Edits to an antibody Fv against a siderophore synthetase carrier domain

The target was the carrier domain of the hydroxamate-type ferrichrome siderophore peptide synthetase from Schizosaccharomyces pombe. The site comprised helical surfaces and an adjoining loop, with charged, polar and hydrophobic side chains.

Target sequence: DGFQEKVILTISDFASIPFEKLSLNTKLSTIGIDSISAIQLSKDLREIFHLRISALDILNSSTINSLIRKLKRRR

Starting Fv: VH: QITLKESGPTLVKPTQTLTLTCTFSGFSLDDPGIGVSWIRQPPGKALEWLALIYLDIPIYNNPSLKSRLTVTKDTSKNQVVLTMTNMDPVDTATYYCARSENPGFPDYWGQGTLVTVSS VL: DIQMTQSPSSLSTSVGDRVTITCRASQGINKNLAWYQQKPGKAPKLLIYEASNLYSGVASRFSGSGSGTDFTFTISSLQPEDVATYFCQQKFRGSKTFGQGTKLEIK

Predicted starting complex, target first:
Amino acid sequence: DGFQEKVILTISDFASIPFEKLSLNTKLSTIGIDSISAIQLSKDLREIFHLRISALDILNSSTINSLIRKLKRRR
Amino acid sequence: QITLKESGPTLVKPTQTLTLTCTFSGFSLDDPGIGVSWIRQPPGKALEWLALIYLDIPIYNNPSLKSRLTVTKDTSKNQVVLTMTNMDPVDTATYYCARSENPGFPDYWGQGTLVTVSS
Amino acid sequence: DIQMTQSPSSLSTSVGDRVTITCRASQGINKNLAWYQQKPGKAPKLLIYEASNLYSGVASRFSGSGSGTDFTFTISSLQPEDVATYFCQQKFRGSKTFGQGTKLEIK
Repeated sequence: DGFQEKVILTISDFASIPFEKLSLNTKLSTIGIDSISAIQLSKDLREIFHLRISALDILNSSTINSLIRKLKRRR
Repeated sequence: QITLKESGPTLVKPTQTLTLTCTFSGFSLDDPGIGVSWIRQPPGKALEWLALIYLDIPIYNNPSLKSRLTVTKDTSKNQVVLTMTNMDPVDTATYYCARSENPGFPDYWGQGTLVTVSS
Repeated sequence: DIQMTQSPSSLSTSVGDRVTITCRASQGINKNLAWYQQKPGKAPKLLIYEASNLYSGVASRFSGSGSGTDFTFTISSLQPEDVATYFCQQKFRGSKTFGQGTKLEIK
């Protein structure tokens, strides 16, 4: 899934974690996504994907997969 | 052997659009985690990261410059292209393209190209 | 935006001396910091990544340490070919900024 891959690449760059070390089951909290960083990540996701996503949407996503599902619904 | 080289005009008039091409070899932008960045350095000043492209995803570092920048790639030619609109004398700088791995720190850099913006 | 404050701005010392340069981040960046060497008219060269890891092919006299906000770059014994500007660069949570640099000269 090209969209899924692009989201994971965006998170990889943001969190400074190699792409191959991220999975759908990776918890956002374990890669350093907190309330402050979620604000910046939401800005990056809005700019890259042209989607309406908030910092709260990111914080309410436990894993990369749950975030991807939210993003897909807003396409 | 990994190489990158910047090409494009060395003199641009204010308000014109700058187009720079980074031609590279020895790696592929199709590899996940491999990206090409555009970074500039005004004479005697600090480096400024402009943009990064992974696969087809451009990421722009400075919100104040974002509306003026476009980064694209041409995989068939091993090229990444930077376009910067509405050039101003303050944009006079050496422009570098550079490779990054494990989305991190640029390790292979082109030699840079000085772009002067003057009437 | 994360600002990098580098000190000193310039340094003049002798061959064989120990050189210490520091960078301070305006907020914690864990170990997401690199050090570069730039000689006049040349592109930067990566020396240290992830605060303390020596990049491949880089001489062992170069080292880095630190975490959080305070980072140190050291040349254990200055050589003539080390005359250059040295600067740090952070990449933390979508932010990518460079320090202003330290110009290193030999007396």

All structures and binding outcomes were computed, and none was measured. The prefixes H: and L: mark the binder's heavy and light chains, target residues carry no prefix, and numbering is sequential along each chain. Each candidate was made from, and compared with, the best design so far, called the template.

1. Glycine was put in place of H:Pro103 in CDR-H3 of the starting design, which had no reliable pose from which to read contacts. Predicted binding was essentially unchanged. The pose remained uncertain despite the more flexible residue, and the edit was dropped.

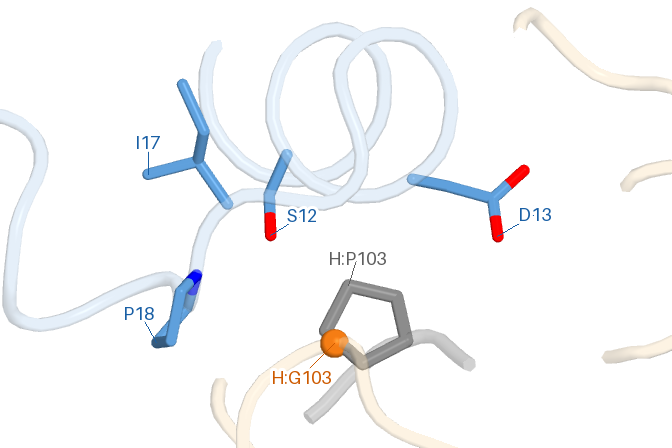
Glycine (orange) in place of H:Pro103 (gray), with target Ser12, Asp13, Ile17 and Pro18 (blue). The close-ups each come from a single predicted structure, whose polar contacts are dashed; the text counts only contacts that most of the models share.

2. This candidate had methionine in place of H:Leu55, glutamate in place of L:Asn32 and tyrosine in place of L:Gly94, all positions without assignable contacts. It was inferior by the score. No dependable pose emerged to explain why.

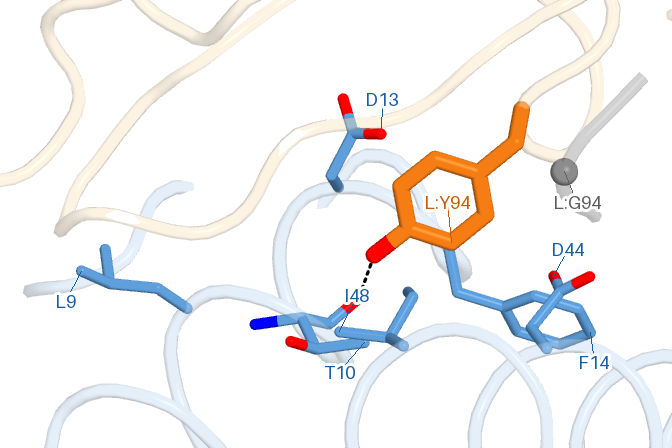
Tyrosine in place of L:Gly94, with Asp13, Phe14 and Asp44.

3. In CDR-H1, where contacts were likewise undefined, glycine went in place of H:Pro32 and alanine in place of H:Gly33. The score hardly moved. The Fv's placement was still unresolved, and the template stood.

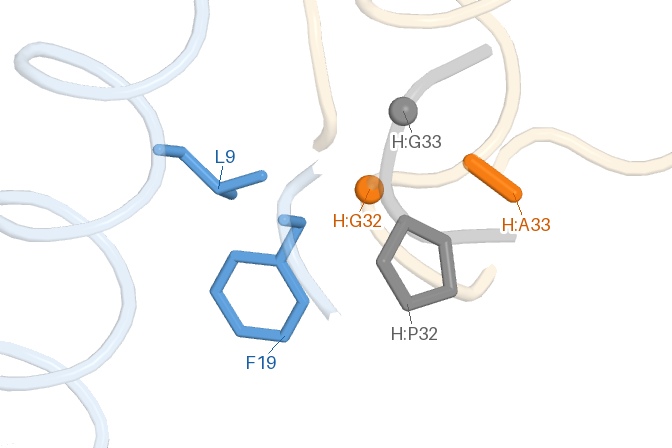
Glycine and alanine in place of H:Pro32 and H:Gly33, with Leu9 and Phe19.

4. Arginine was put in place of L:Ser95, a CDR-L3 residue with no known partner. The edit was predicted to boost binding, and this candidate became the template. The complex could now be modelled with confidence, but the arginine made no consistent target contact that would explain the gain.

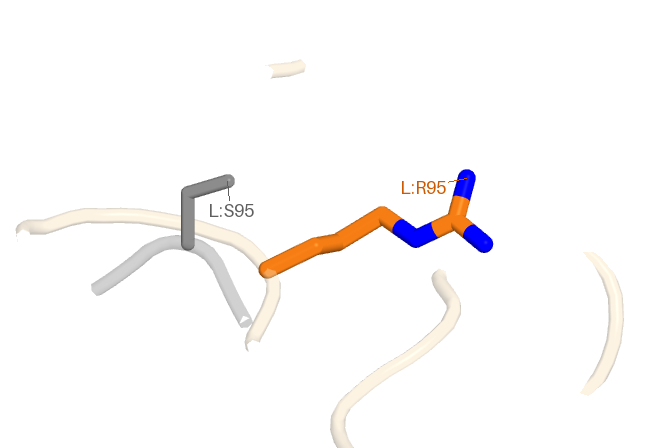
Arginine in place of L:Ser95, with no target residue near enough to draw.

5. Glutamate went in place of H:Ile57, which lay against Lys6 and Leu9 from CDR-H2. Predicted binding diminished. The pose became uncertain, perhaps because a carboxylate suited those carbon-rich side chains poorly, despite the lysine's positive tip.

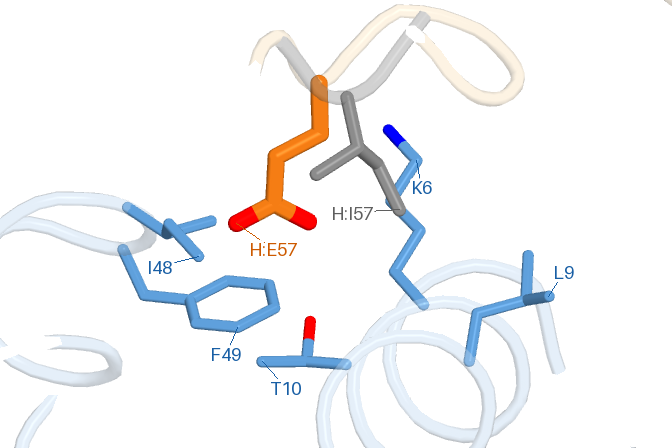
Glutamate in place of H:Ile57, overlaid on the template's pose, with Lys6, Leu9 and Ile48.

6. Glutamine in place of H:Asp56, which formed a salt bridge with Lys6, accompanied tyrosine in place of H:Pro103, which rested on Ser16, Ile17 and Pro18. The candidate was far inferior by the score. It had no reliable pose, possibly through loss of the charge pair, crowding of the target loop, or both.

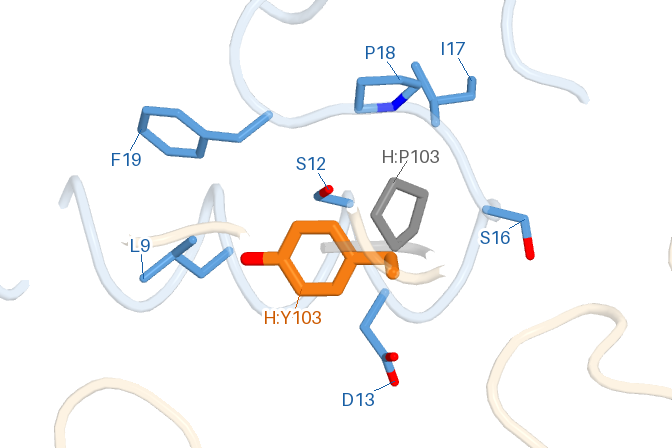
Tyrosine in place of H:Pro103, with Ser16, Ile17 and Pro18.

7. CDR-L3 received asparagine in place of both L:Arg93 and L:Gly94, and tyrosine in place of L:Lys96. The arginine had touched Phe14, Gly32 and Ser37 and hydrogen-bonded to the Gly32 backbone, the glycine had grazed Phe14, and the lysine had paired with Asp13. Together the edits were predicted to diminish binding sharply. The pose was no longer defined. Losing the Asp13 salt bridge was a plausible cause, though not an isolated one.

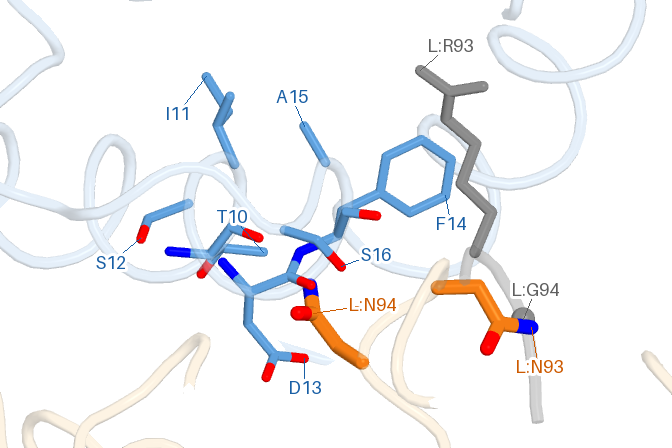
Asparagines in place of L:Arg93 and L:Gly94, overlaid on the template's pose, with Asp13 and Phe14.

8. The edits were asparagine in place of H:Leu52, leucine in place of H:Pro103 and aspartate in place of L:Asn32. The old residues had, respectively, brushed Asp13, rested on the Ser16–Pro18 loop and grazed Ser16. By the score, the result was far inferior. No trustworthy pose remained. The loop may have favored compact proline, or the added negative charge may have suited this acidic site poorly.

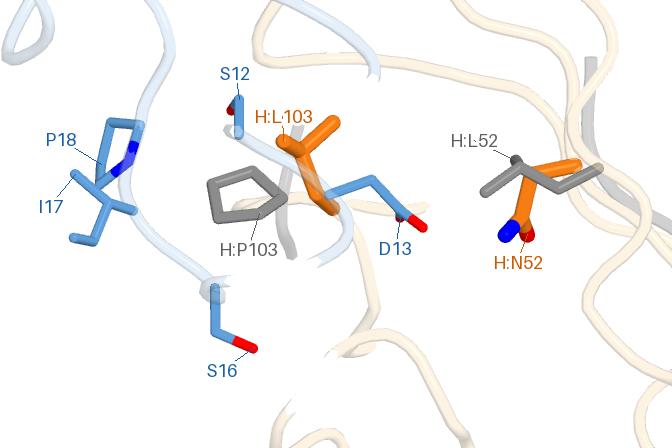
Leucine in place of H:Pro103 and asparagine in place of H:Leu52, with Asp13, Ser16 and Pro18.

9. Leucine went in place of H:Ile57, which touched Lys6 and Leu9; serine in place of H:Pro58, which just reached Ile48; and phenylalanine in place of L:Arg93, which touched Phe14, Gly32 and Ser37. Predicted binding stayed about level, and the template was kept. Leucine preserved both contacts, serine held none, and phenylalanine lay against Phe14 and Ser37 with a main-chain hydrogen bond to Phe14. H:Tyr54 took over from H:Pro32 against Leu9, and H:Asp56 lost its salt bridge, so gains and losses may have cancelled.

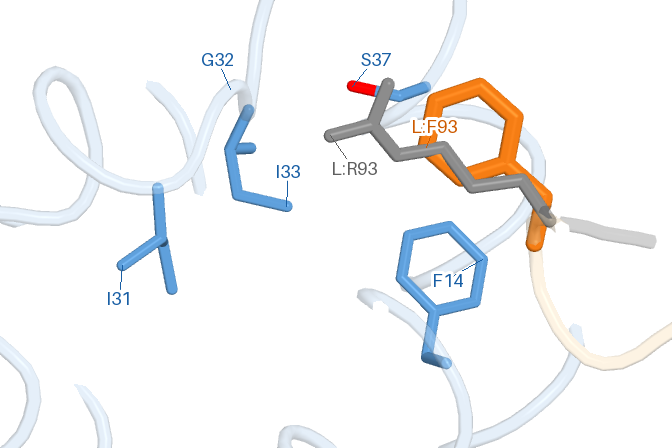
Phenylalanine in place of L:Arg93, with Phe14, Gly32 and Ser37.

10. CDR-H2 received valine in place of H:Pro58, lysine in place of H:Ile59 and arginine in place of H:Tyr60. The proline had grazed Ile48, the isoleucine had lain against Asp13, and the tyrosine had lacked a steady partner. Far superior by the score, this candidate became the template. Valine still only brushed Ile48, but lysine formed salt bridges with Asp13 and Asp44, and arginine with Glu47. Among nearby shifts, H:Ile57 moved from Leu9 to Ile48 and H:Tyr54 traded a hydrogen bond to Asp13 for contact with Leu9. Matching the acidic patch with positive charge probably drove the gain, although no edit was tested alone.

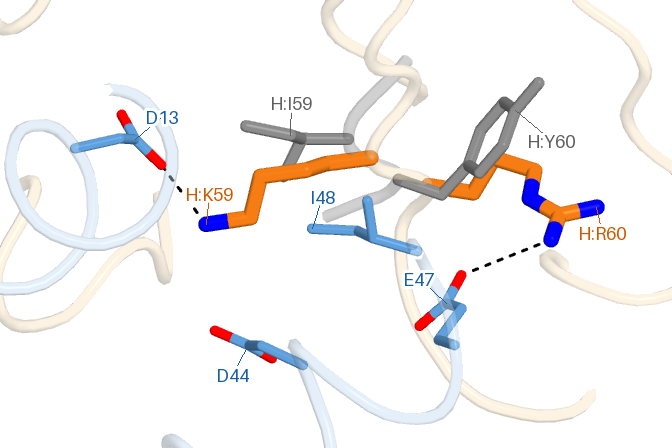
Lysine and arginine in place of H:Ile59 and H:Tyr60, with Asp13, Asp44 and Glu47.

11. Glutamine was put in place of H:Ile57, now in contact with Lys6 and Ile48. Predicted binding diminished greatly. Glutamine kept both contacts and added hydrogen bonds to Thr10 and the Lys6 backbone, while H:Asp56 ceased to lie against Lys6. The new bonds probably failed to repay the cost of removing an amide from water, consistent with glutamate's result here.

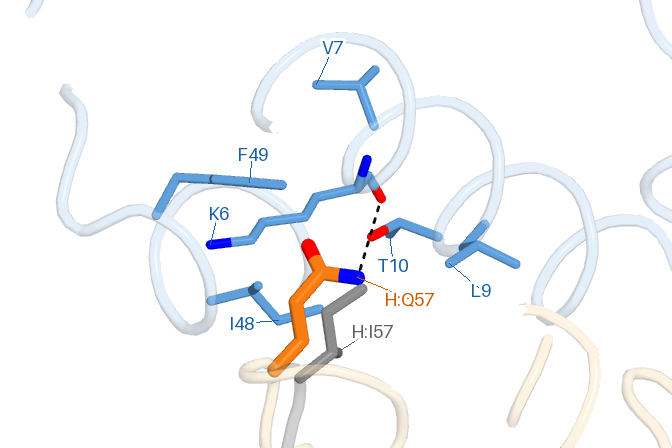
Glutamine in place of H:Ile57, with Lys6, Thr10 and Ile48.

12. Leucine went in place of H:Lys59, the partner of Asp13 and Asp44. The candidate was inferior by the score. Leucine touched Asp44 and Ile48 but could form neither salt bridge, and H:Lys66 no longer lay against Glu47. New contacts elsewhere did not compensate, suggesting that the lysine's charge mattered.

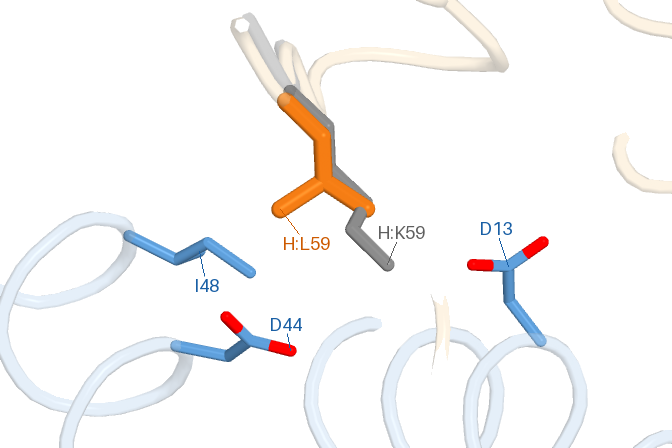
Leucine in place of H:Lys59, with Asp13, Asp44 and Ile48.

13. Valine in place of H:Gly33, which had no stable contact, was combined with asparagine in place of L:Arg93, then resting on Phe14 and Ser37. The pair was predicted to boost binding and was carried into the template. Valine reached Phe19, and asparagine lay against Phe14, with a hydrogen bond between their backbones. Either could have helped. The result also suggested that this asparagine alone did not explain candidate 7.

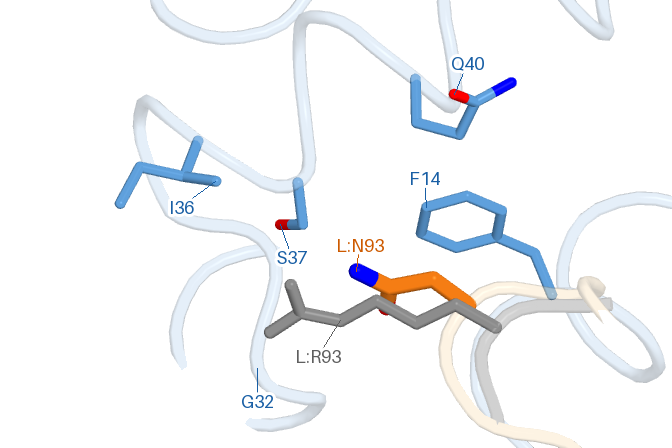
Asparagine in place of L:Arg93, with Phe14 and Ser37.

14. Asparagine went in place of H:Ile57, which touched Lys6 and Ile48, and proline in place of L:Gly94, whose backbone hydrogen-bonded to that of Phe14. Modelled binding diminished steeply. The pose became unreliable, and both edits were suspect: asparagine again made a hydrophobic position polar, while proline restricts the backbone and lacks an amide hydrogen to donate.

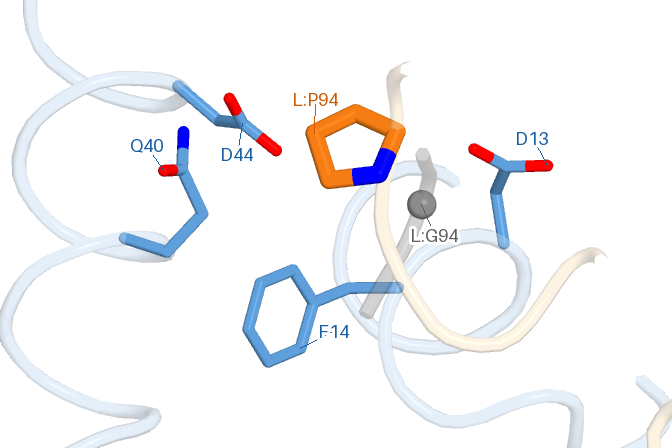
Proline in place of L:Gly94, overlaid on the template's pose, with Asp13 and Phe14.

15. Glutamine in place of H:Asp56 came with tyrosine in place of L:Arg95. The aspartate had formed a salt bridge with Lys6, and the arginine by now touched Gln40 and paired with Asp44. This candidate was far inferior by the score. Glutamine scarcely reached Lys6, while tyrosine lay against Gln40 and hydrogen-bonded to it. Losing both salt bridges probably outweighed that bond and a new contact between H:Leu55 and Glu5.

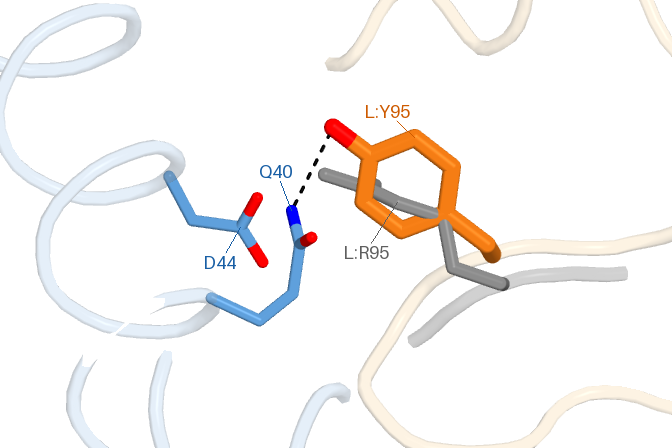
Tyrosine in place of L:Arg95, with Gln40 and Asp44.

16. Serine was put in place of H:Asn102, which leaned on Asp13 from CDR-H3. Predicted binding was about the same, leaving the template in place. Serine only skimmed Ser12 and Asp13, and the CDR-H1 contacts with Leu9 and Phe19 lapsed, suggesting that these contacts contributed modestly.

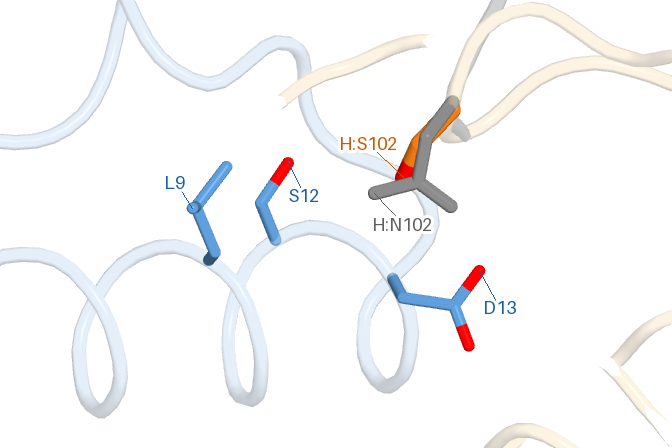
Serine in place of H:Asn102, with Leu9, Ser12 and Asp13.

17. Tyrosine went in place of H:Asp56, the salt-bridge partner of Lys6. The edit was predicted to diminish binding. The ring still lay against Lys6, and hydrogen bonds to Ser12 and Asp13 appeared elsewhere, while H:Pro32 left Leu9. The missing negative charge was the likely cost, although candidate 9 had tolerated losing this bridge amid other changes.

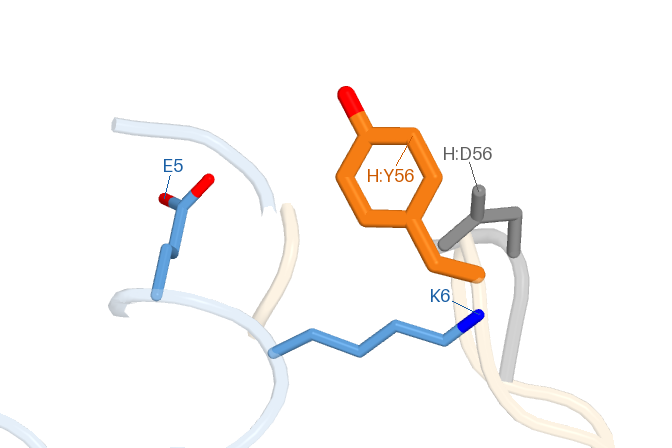
Tyrosine in place of H:Asp56, with Glu5 and Lys6.

The best design was candidate 13, far superior to the start by the score and with a confidently predicted interface. It had acquired H:Val33, H:Val58, H:Lys59, H:Arg60, L:Asn93 and L:Arg95.

Final Fv: VH: QITLKESGPTLVKPTQTLTLTCTFSGFSLDDPVIGVSWIRQPPGKALEWLALIYLDIVKRNNPSLKSRLTVTKDTSKNQVVLTMTNMDPVDTATYYCARSENPGFPDYWGQGTLVTVSS VL: DIQMTQSPSSLSTSVGDRVTITCRASQGINKNLAWYQQKPGKAPKLLIYEASNLYSGVASRFSGSGSGTDFTFTISSLQPEDVATYFCQQKFNGRKTFGQGTKLEIK

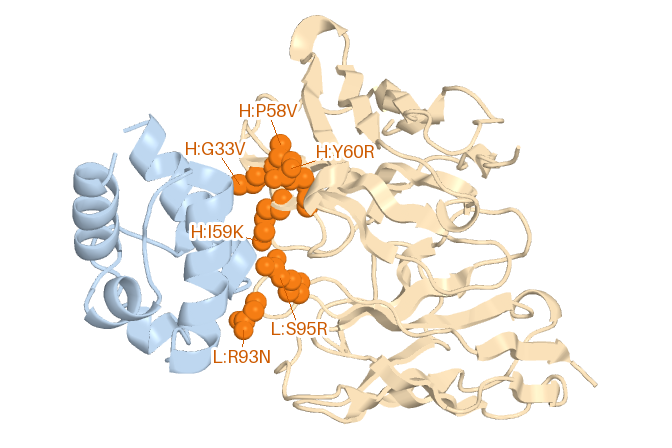
The final complex, with the target pale blue, the binder pale orange and the side chains that differ from the start as orange spheres.

The predictions favored positive side chains facing the target's acidic patch: H:Lys59 and L:Lys96 at Asp13, H:Lys59 and L:Arg95 at Asp44, and H:Arg60 and framework H:Lys66 at Glu47. Beside Lys6, they favored an acidic residue at H:56 and an aliphatic one at H:57. Compact residues completed the modelled interface, with H:Pro103 against the Ser16–Pro18 loop and the backbones of L:Asn93 and L:Gly94 bonded to Phe14. The predictions disfavored polar residues at H:57 and neutral replacements for the salt-bridge partners tested, even when hydrogen bonds were gained. On the weaker evidence of combined edits, they also disfavored bulk at H:103 and proline or tyrosine at L:94.